Interviewer: The target is a pyridoxamine 5'-phosphate oxidase N-terminal domain-containing protein from Arcobacteraceae: MTKDLNEFLKDFKSVNISTLDEKGNPFSSYAPFIKIEDKYYVYISDMAKHTSNLKRKDICSLFFAEDESTCSNIFARKRAMVQCNVKKIEQDSQNEESKLSAFKVKFGDKMIDMLKGMQDFHVFEFTPFYGEAVFGFGKAYNLGGDDFSQFVNRPSTNNSSGHGHGSK

The starting design is a 64-residue minibinder: MDEKKINEFKGQYAKAIVQGKLEKAEKEWSSYDEDVIEEGKRRLREFIADHPEFLDALRDMLNQ

Predicted structure:
Amino acid sequence: MTKDLNEFLKDFKSVNISTLDEKGNPFSSYAPFIKIEDKYYVYISDMAKHTSNLKRKDICSLFFAEDESTCSNIFARKRAMVQCNVKKIEQDSQNEESKLSAFKVKFGDKMIDMLKGMQDFHVFEFTPFYGEAVFGFGKAYNLGGDDFSQFVNRPSTNNSSGHGHGSK
Amino acid sequence: MDEKKINEFKGQYAKAIVQGKLEKAEKEWSSYDEDVIEEGKRRLREFIADHPEFLDALRDMLNQ
């Protein structure tokens, strides 16, 4: 039983990222990520198109879906999405070093040191401002609360027939 | 020997290999001491021996 977003994400190593290209069209990619409190981080190269997209427009959407191979009903596939503001962390700052240390815990020292040596990799910080999680069978939630990771029941949006009947 | 410069060179070397730009990149390596270059190359070879898929993975990462 999934208790919060952190439990759902515990085995995820990468995230699907939606950015906007230079023409404003949706662009899909992915990257390995870490999550610290409410924020997500990726470590991506200047040579990749999603890096240019994020430098140009500082908003994105992050999408997580359970593996299809372990999904028992594809029409009820478990997933979560967050829309985020984006900030690039300054290279060679203490803030960057802190995040790279967390990347090393998840992905190994040698790999992260190798990427750091290339000097064209940047840490991007994603701060959620809206999120949803769906686990099928009427279990659809907004995200909120601690670390923007708590499932919050969604209000009904289809019972608008409750507009006033002779009072008001 | 400067560990930071060796690690930087190692990364630049790996990137140049993946991009097929070794000849151009070698013209730009004059800022590194020769012992840094040799140690960086040695360390990259050891890293690849431990991670034989690394160069392909790097190429894919750069194409996102």

Where do they meet?

Designer: The target offers a greasy helical patch of Met111, Met114, Leu115 and Met118, bordered by Lys110, Gln119 and Asp120. The site continues past Phe121 and Met47 to Tyr30 and His50. Every structure and effect here is predicted, and none is measured.

Interviewer: The binder's terminal Gln64 rests against target Tyr30 and His50 and hydrogen-bonds to their backbones. Is Gln64Trp likely to reinforce the interaction?

Designer: No, it likely undermines it, and no reliable bound arrangement emerges. A bulky indole probably cannot reproduce the fit of glutamine's slender amide. The start remains the parent sequence, the best so far, on which mutations are made.

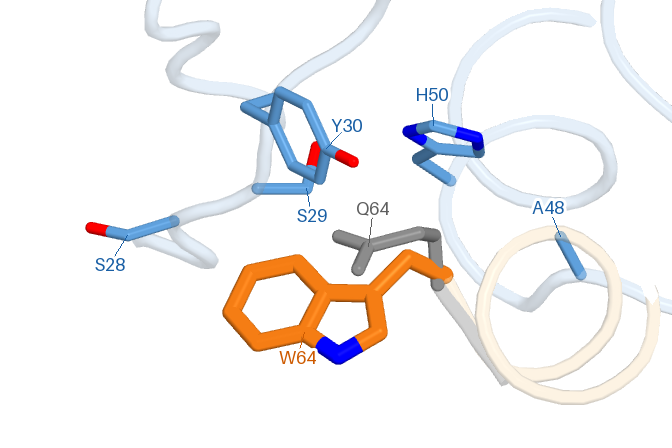
Gln64Trp near target Ser29, Tyr30 and His50, with the old side chain gray, the new one orange and target residues blue. Dashes in these pictures mark polar contacts in a single prediction; the text goes by what most predictions agree on, which may be fewer bonds.

Interviewer: Binder Lys15, in helix 1, forms a salt bridge with target Asp120 and a hydrogen bond to Met118's backbone. The binder's loop residue His51 has no steady contact. Is Lys15Tyr + His51Phe harmful or helpful?

Designer: Helpful, by prediction, and this becomes the parent sequence. Tyr15 hydrogen-bonds to target Ser45 and Asp120 and lies against Met118 and Asp120, while Phe51 meets target Lys110 and Met111. Added aromatic packing may outweigh the contacts lost between binder Asn7, Gln19 and Leu62 and target Asp113, Met47 and Phe121, respectively. Neither mutation can be credited separately.

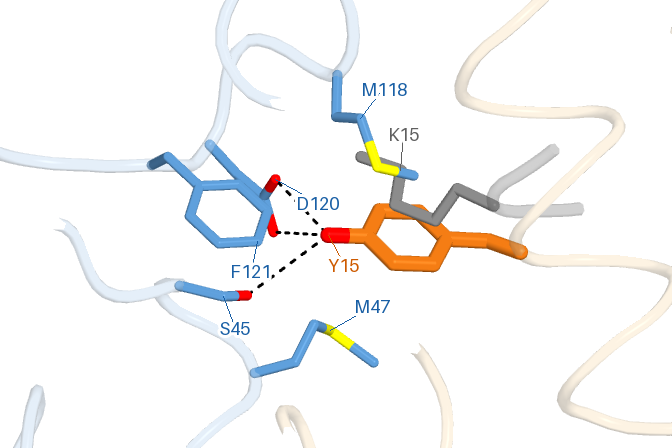
Lys15Tyr with target Ser45, Met47, Met118 and Asp120.

Interviewer: Gln64Asn shortens the residue that meets target Tyr30 and His50. True or false: it is predicted to bind less tightly than the parent sequence.

Designer: True, predicted binding is weaker. Asn64 holds no steady contact. It keeps the amide but lacks one methylene, which suggests that reach matters as well as chemistry.

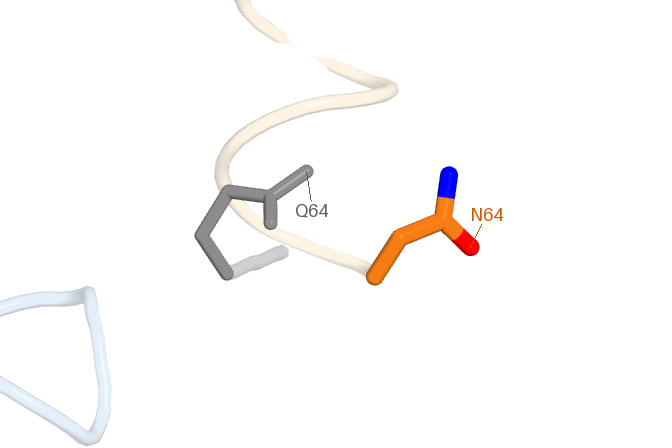
Gln64Asn, with the old binder laid onto the new pose and no target residue drawn.

Interviewer: In binder helix 4, Phe54 sits against target Met111 and Met114, while Met61 grazes target Ala48 and Leu115. Is Phe54Tyr + Met61Leu likely to strengthen the interaction?

Designer: No, it likely weakens it greatly, leaving the binder's placement uncertain. A hydroxyl among methionines could be costly, as could a branched leucine replacing a flexible chain, but the effects cannot be separated.

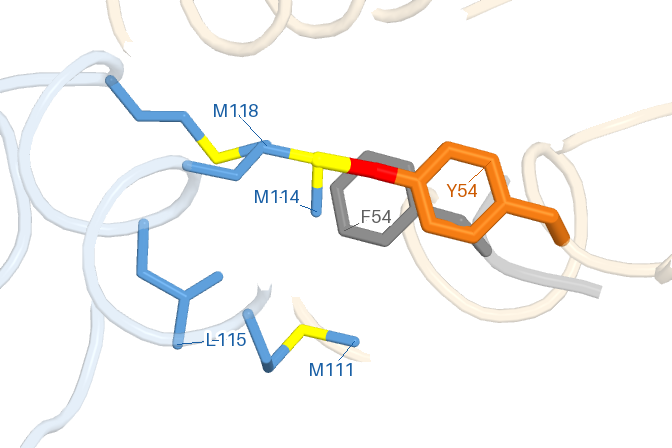
Phe54Tyr with target Met111, Met114, Leu115 and Met118.

Interviewer: Binder Phe9 has no lasting target contact, and Phe51 covers target Lys110 and Met111. Does Phe9Ile + Phe51Asp harm or help the complex?

Designer: It is predicted to harm it. Neither new residue engages the target steadily, and binder Phe47 loses target Met111. Aspartate seems a poor substitute for the ring, though Phe9Ile might also disturb the binder's fold.

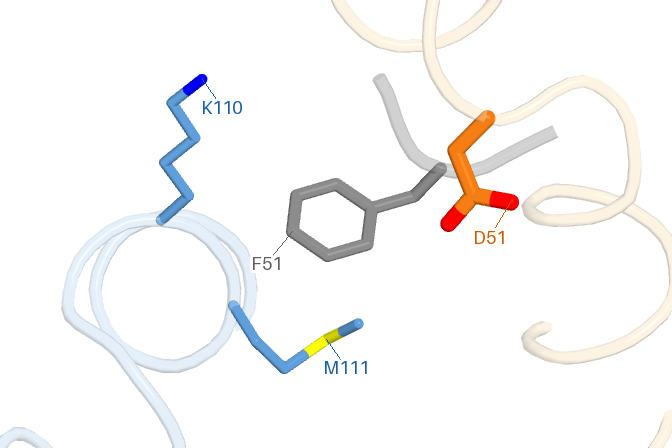
Phe51Asp beside target Lys110 and Met111.

Interviewer: Binder Glu8 leans on target Gln119. True or false: Glu8Asn is expected to loosen binding.

Designer: False; predicted binding is roughly equal, so the parent sequence stays. Asn8 keeps the contact and adds a hydrogen bond to Gln119. That bond may merely replace one with water, for little net gain.

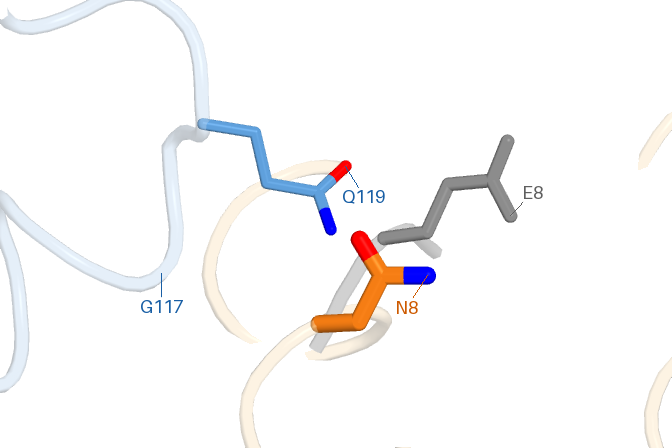
Glu8Asn with target Gly117 and Gln119.

Interviewer: Phe47, in binder helix 3, spans target Lys110, Met111 and Met114, and binder Phe51 shares Lys110 and Met111. Is Phe47His + Phe51Tyr likely to reinforce the interface?

Designer: No, it likely undermines it severely, and the complex has no dependable geometry. Both rings become more polar, so I suspect this patch needs hydrophobicity more than aromaticity alone. Either mutation could be responsible.

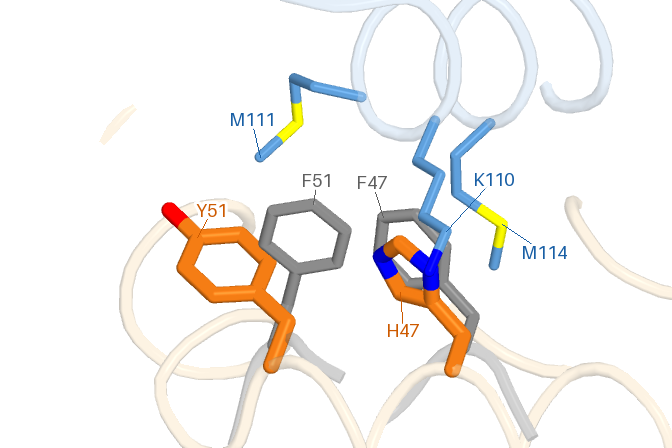
Phe47His + Phe51Tyr with target Lys110, Met111 and Met114.

Interviewer: Binder Asn7 just brushes target Gly117, and Gln64 bonds to target Tyr30 and His50. Is Asn7Leu + Gln64Trp harmful or helpful?

Designer: Very harmful in the prediction, with no trustworthy placement. Gln64Trp is already unfavorable alone in the starting design, making it a plausible cause, although Leu7 may contribute.

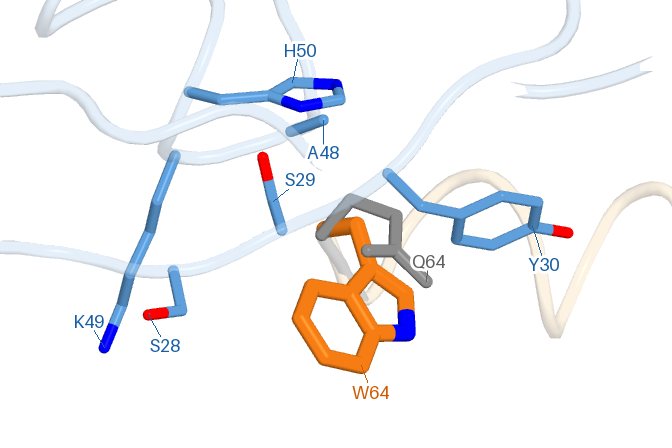
Gln64Trp with target Ser29, Tyr30, Lys49 and His50.

Interviewer: Lys10, in binder helix 1, lies against target Met114. True or false: the Lys10Trp variant has lower predicted affinity.

Designer: True, predicted affinity is far lower. Without a reliable bound structure, there are no contacts to explain it. Perhaps the broad, rigid indole cannot fit where lysine's narrow chain does.

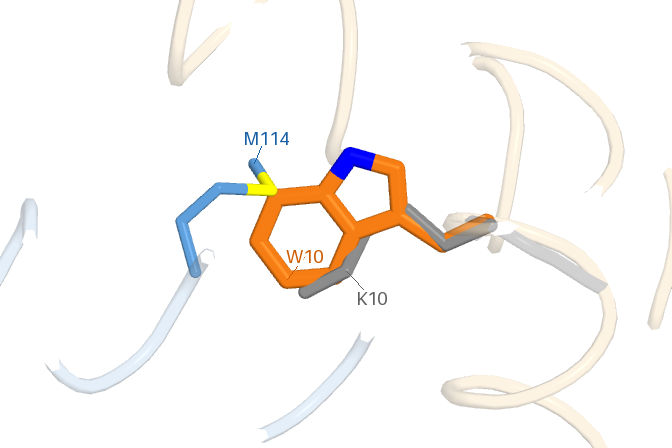
Lys10Trp beside target Met114, with the variant laid onto the earlier design's pose.

Interviewer: Binder Glu8 touches target Gln119, and Leu44, in helix 3, touches target Met114. Is Glu8Asn + Leu44Arg likely to reinforce binding?

Designer: No, binding is expected to be much weaker, and the docking is uncertain. Since Glu8Asn alone is about neutral, suspicion falls on Leu44Arg, which puts a long, charged side chain at a hydrophobic contact.

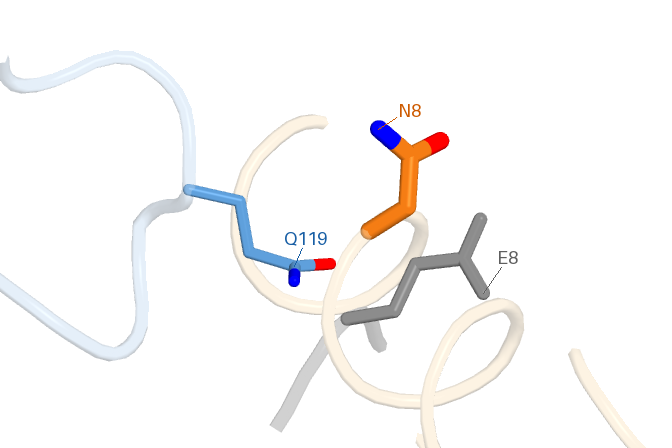
Glu8Asn beside target Gln119.

Interviewer: What about Phe51Asp alone, replacing the ring against target Lys110 and Met111? Harmful or helpful?

Designer: Harmful, as modelled. Asp51 only skims Met111 and forms no salt bridge with Lys110. This mutation therefore hurts without Phe9Ile, probably because it removes useful nonpolar packing.

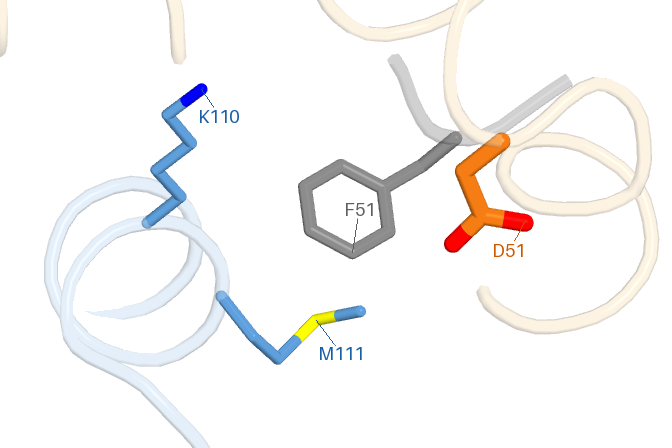
Phe51Asp with target Lys110 and Met111.

Interviewer: Phe47Glu replaces the ring across target Lys110, Met111 and Met114. True or false: computed binding is weaker.

Designer: True, it is computed to be weaker. Glu47 retains only Met114. Binder Ala14, Phe51 and Phe54 pick up target Met118, Met114 and Leu115, respectively, but binder Lys10 loses Met114 and Gln64 loses its backbone bond to target His50. The new contacts apparently cannot repay swapping a hydrophobic ring for a charge.

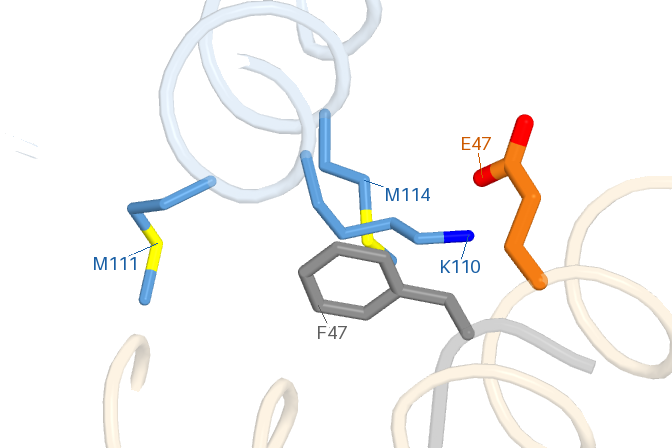
Phe47Glu with target Lys110, Met111 and Met114.

Interviewer: Binder Gln19 scarcely reaches target Met47, while Phe54 presses on target Met111 and Met114. Is Gln19Lys + Phe54Ile likely to strengthen the complex?

Designer: No, it likely weakens it sharply, with no convincing binding mode. Isoleucine is hydrophobic but may lack the shape and reach of phenylalanine. The new charge at binder position 19 could matter too.

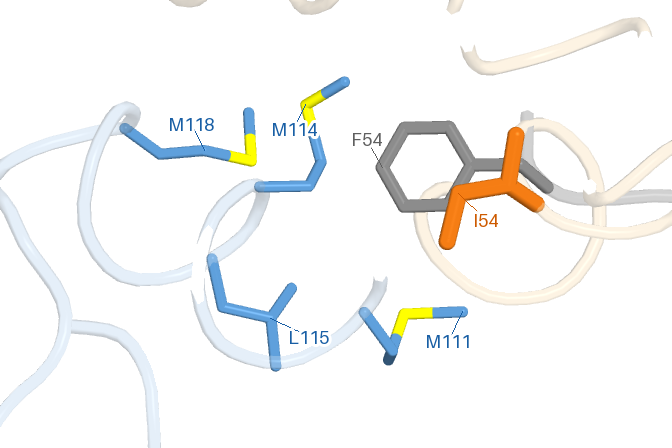
Phe54Ile with target Met111, Met114, Leu115 and Met118, the variant laid onto the earlier design's pose.

Interviewer: Binder Met61 makes only glancing contact with target Ala48 and Leu115. Does Met61Tyr harm or help?

Designer: It is predicted to do great harm, and the binder cannot be placed with confidence. My inference is that a lightly touching residue can still occupy a space too tight for a rigid ring.

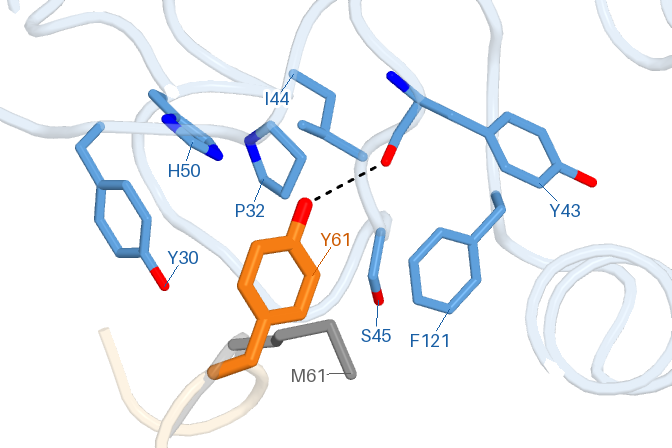
Met61Tyr with target Tyr30, Tyr43, Ser45, His50 and Phe121.

Interviewer: Binder Asn7 grazes target Gly117, and Phe47 covers target Lys110, Met111 and Met114. True or false: Asn7His + Phe47Val is expected to bind less tightly.

Designer: True, far less tightly by prediction, with no settled arrangement. Valine may be too small to span the patch. That fits the other losses on replacing Phe47, but His7's share is unknown.

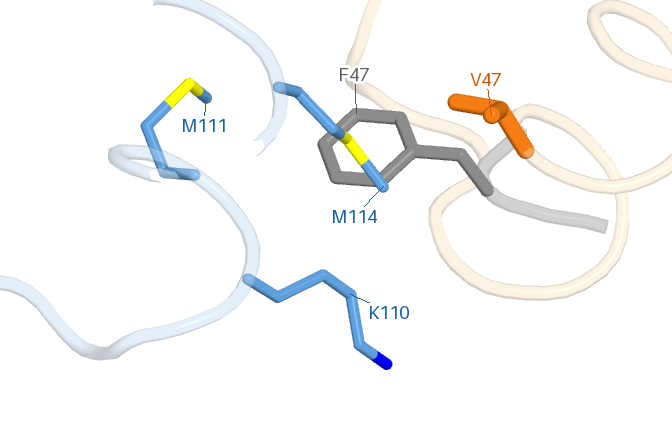
Phe47Val with target Lys110, Met111 and Met114.

Interviewer: Lys10Leu changes the lysine lying against target Met114. Is it likely to reinforce the interaction?

Designer: Yes, it likely does, and this becomes the parent sequence. Leu10 keeps the Met114 contact, and binder Phe54 gains target Leu115. Leucine plausibly gives methionine a nonpolar partner without lysine's charge or tryptophan's bulk.

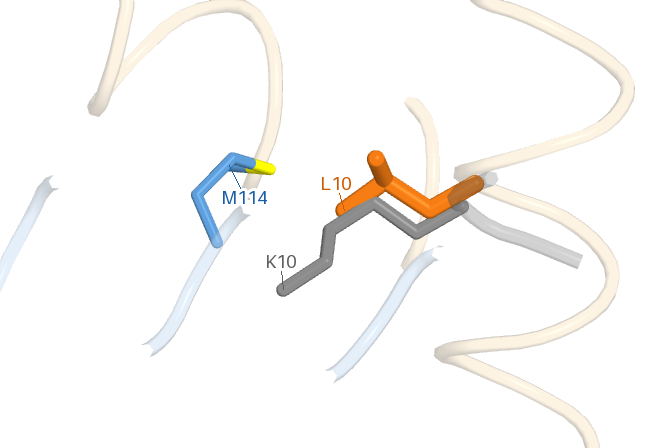
Lys10Leu beside target Met114.

Interviewer: Glu53, in a binder loop, has no steady contact, and Leu62, in helix 4, meets target Met47. Is Glu53Asp + Leu62Val harmful or helpful?

Designer: Helpful, as predicted, and both enter the parent sequence. Asp53 still lacks a steady contact, and Val62 keeps Met47. Binder Leu58 and Met61 now reach target Phe121, and Gln64 adds a backbone-to-backbone hydrogen bond with target Lys49. The smaller valine may let helix 4 settle closer, or Asp53 may adjust the preceding loop.

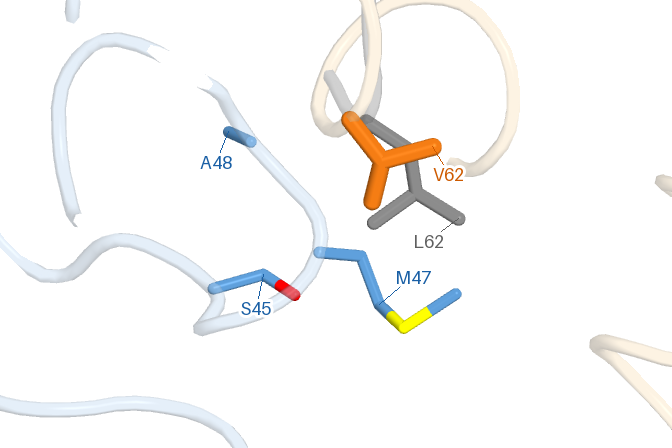
Leu62Val with target Ser45, Met47 and Ala48.

Interviewer: Binder Leu10 rests on target Met114. True or false: Leu10Pro lowers predicted affinity.

Designer: True, predicted affinity falls. Pro10 still touches Met114, binder Glu8 gains target Gln119, and binder Gln12 bonds to the backbones of target Gly117 and Met118. However, binder Asn7, Phe54 and Leu58 lose target Gly117, Leu115 and Phe121, respectively. Proline lacks the backbone hydrogen-bond donor a helix uses, so it may distort helix 1 and shift the interface.

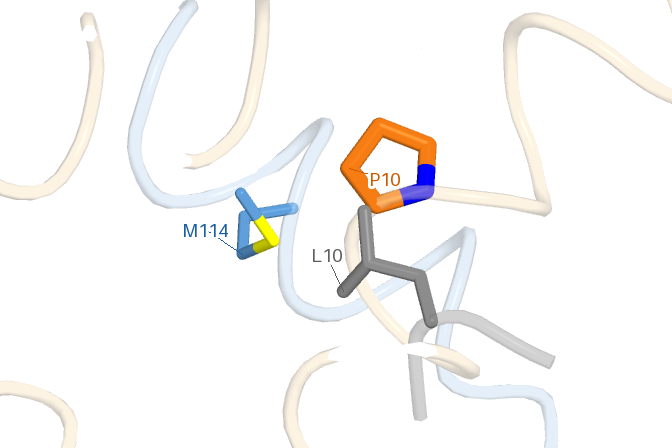
Leu10Pro beside target Met114.

Interviewer: Which design is best across these rounds?

Designer: The one carrying Lys10Leu + Lys15Tyr + His51Phe + Glu53Asp + Leu62Val. It is predicted to bind far better than the start, with a confidently modelled interface that also includes a salt bridge from binder Asp50 to target Lys110.

Its sequence is: MDEKKINEFLGQYAYAIVQGKLEKAEKEWSSYDEDVIEEGKRRLREFIADFPDFLDALRDMVNQ

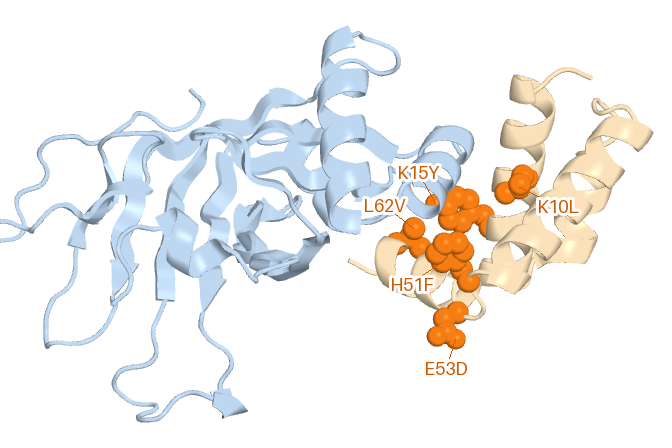
The final complex, with the target pale blue, the binder pale orange and side chains that differ from the start as orange spheres.

Interviewer: So what does this target want from a binder?

Designer: The predictions favor a fitted hydrophobic cover for its methionine-rich patch. That means phenylalanines at binder positions 47, 51 and 54 over target Lys110, Met111, Met114 and Leu115, a medium-sized aliphatic residue such as leucine at position 10, and leucine retained at 44. Binder Leu58, Met61 and Val62 extend the cover to target Met118, Phe121 and Met47.

For polar contacts, they favor tyrosine at binder position 15, reaching target Ser45 and Asp120, and glutamine at 64, bonding to the target backbone at Tyr30, Lys49 and His50. The preferences at 15, 44, 54 and 62 come from paired mutations, so they are less certain.

They argue against acids at binder positions 47 and 51 despite the nearby target lysine, large rings at 10, 61 and 64, a shorter amide at 64, proline at 10 and, probably, arginine at 44.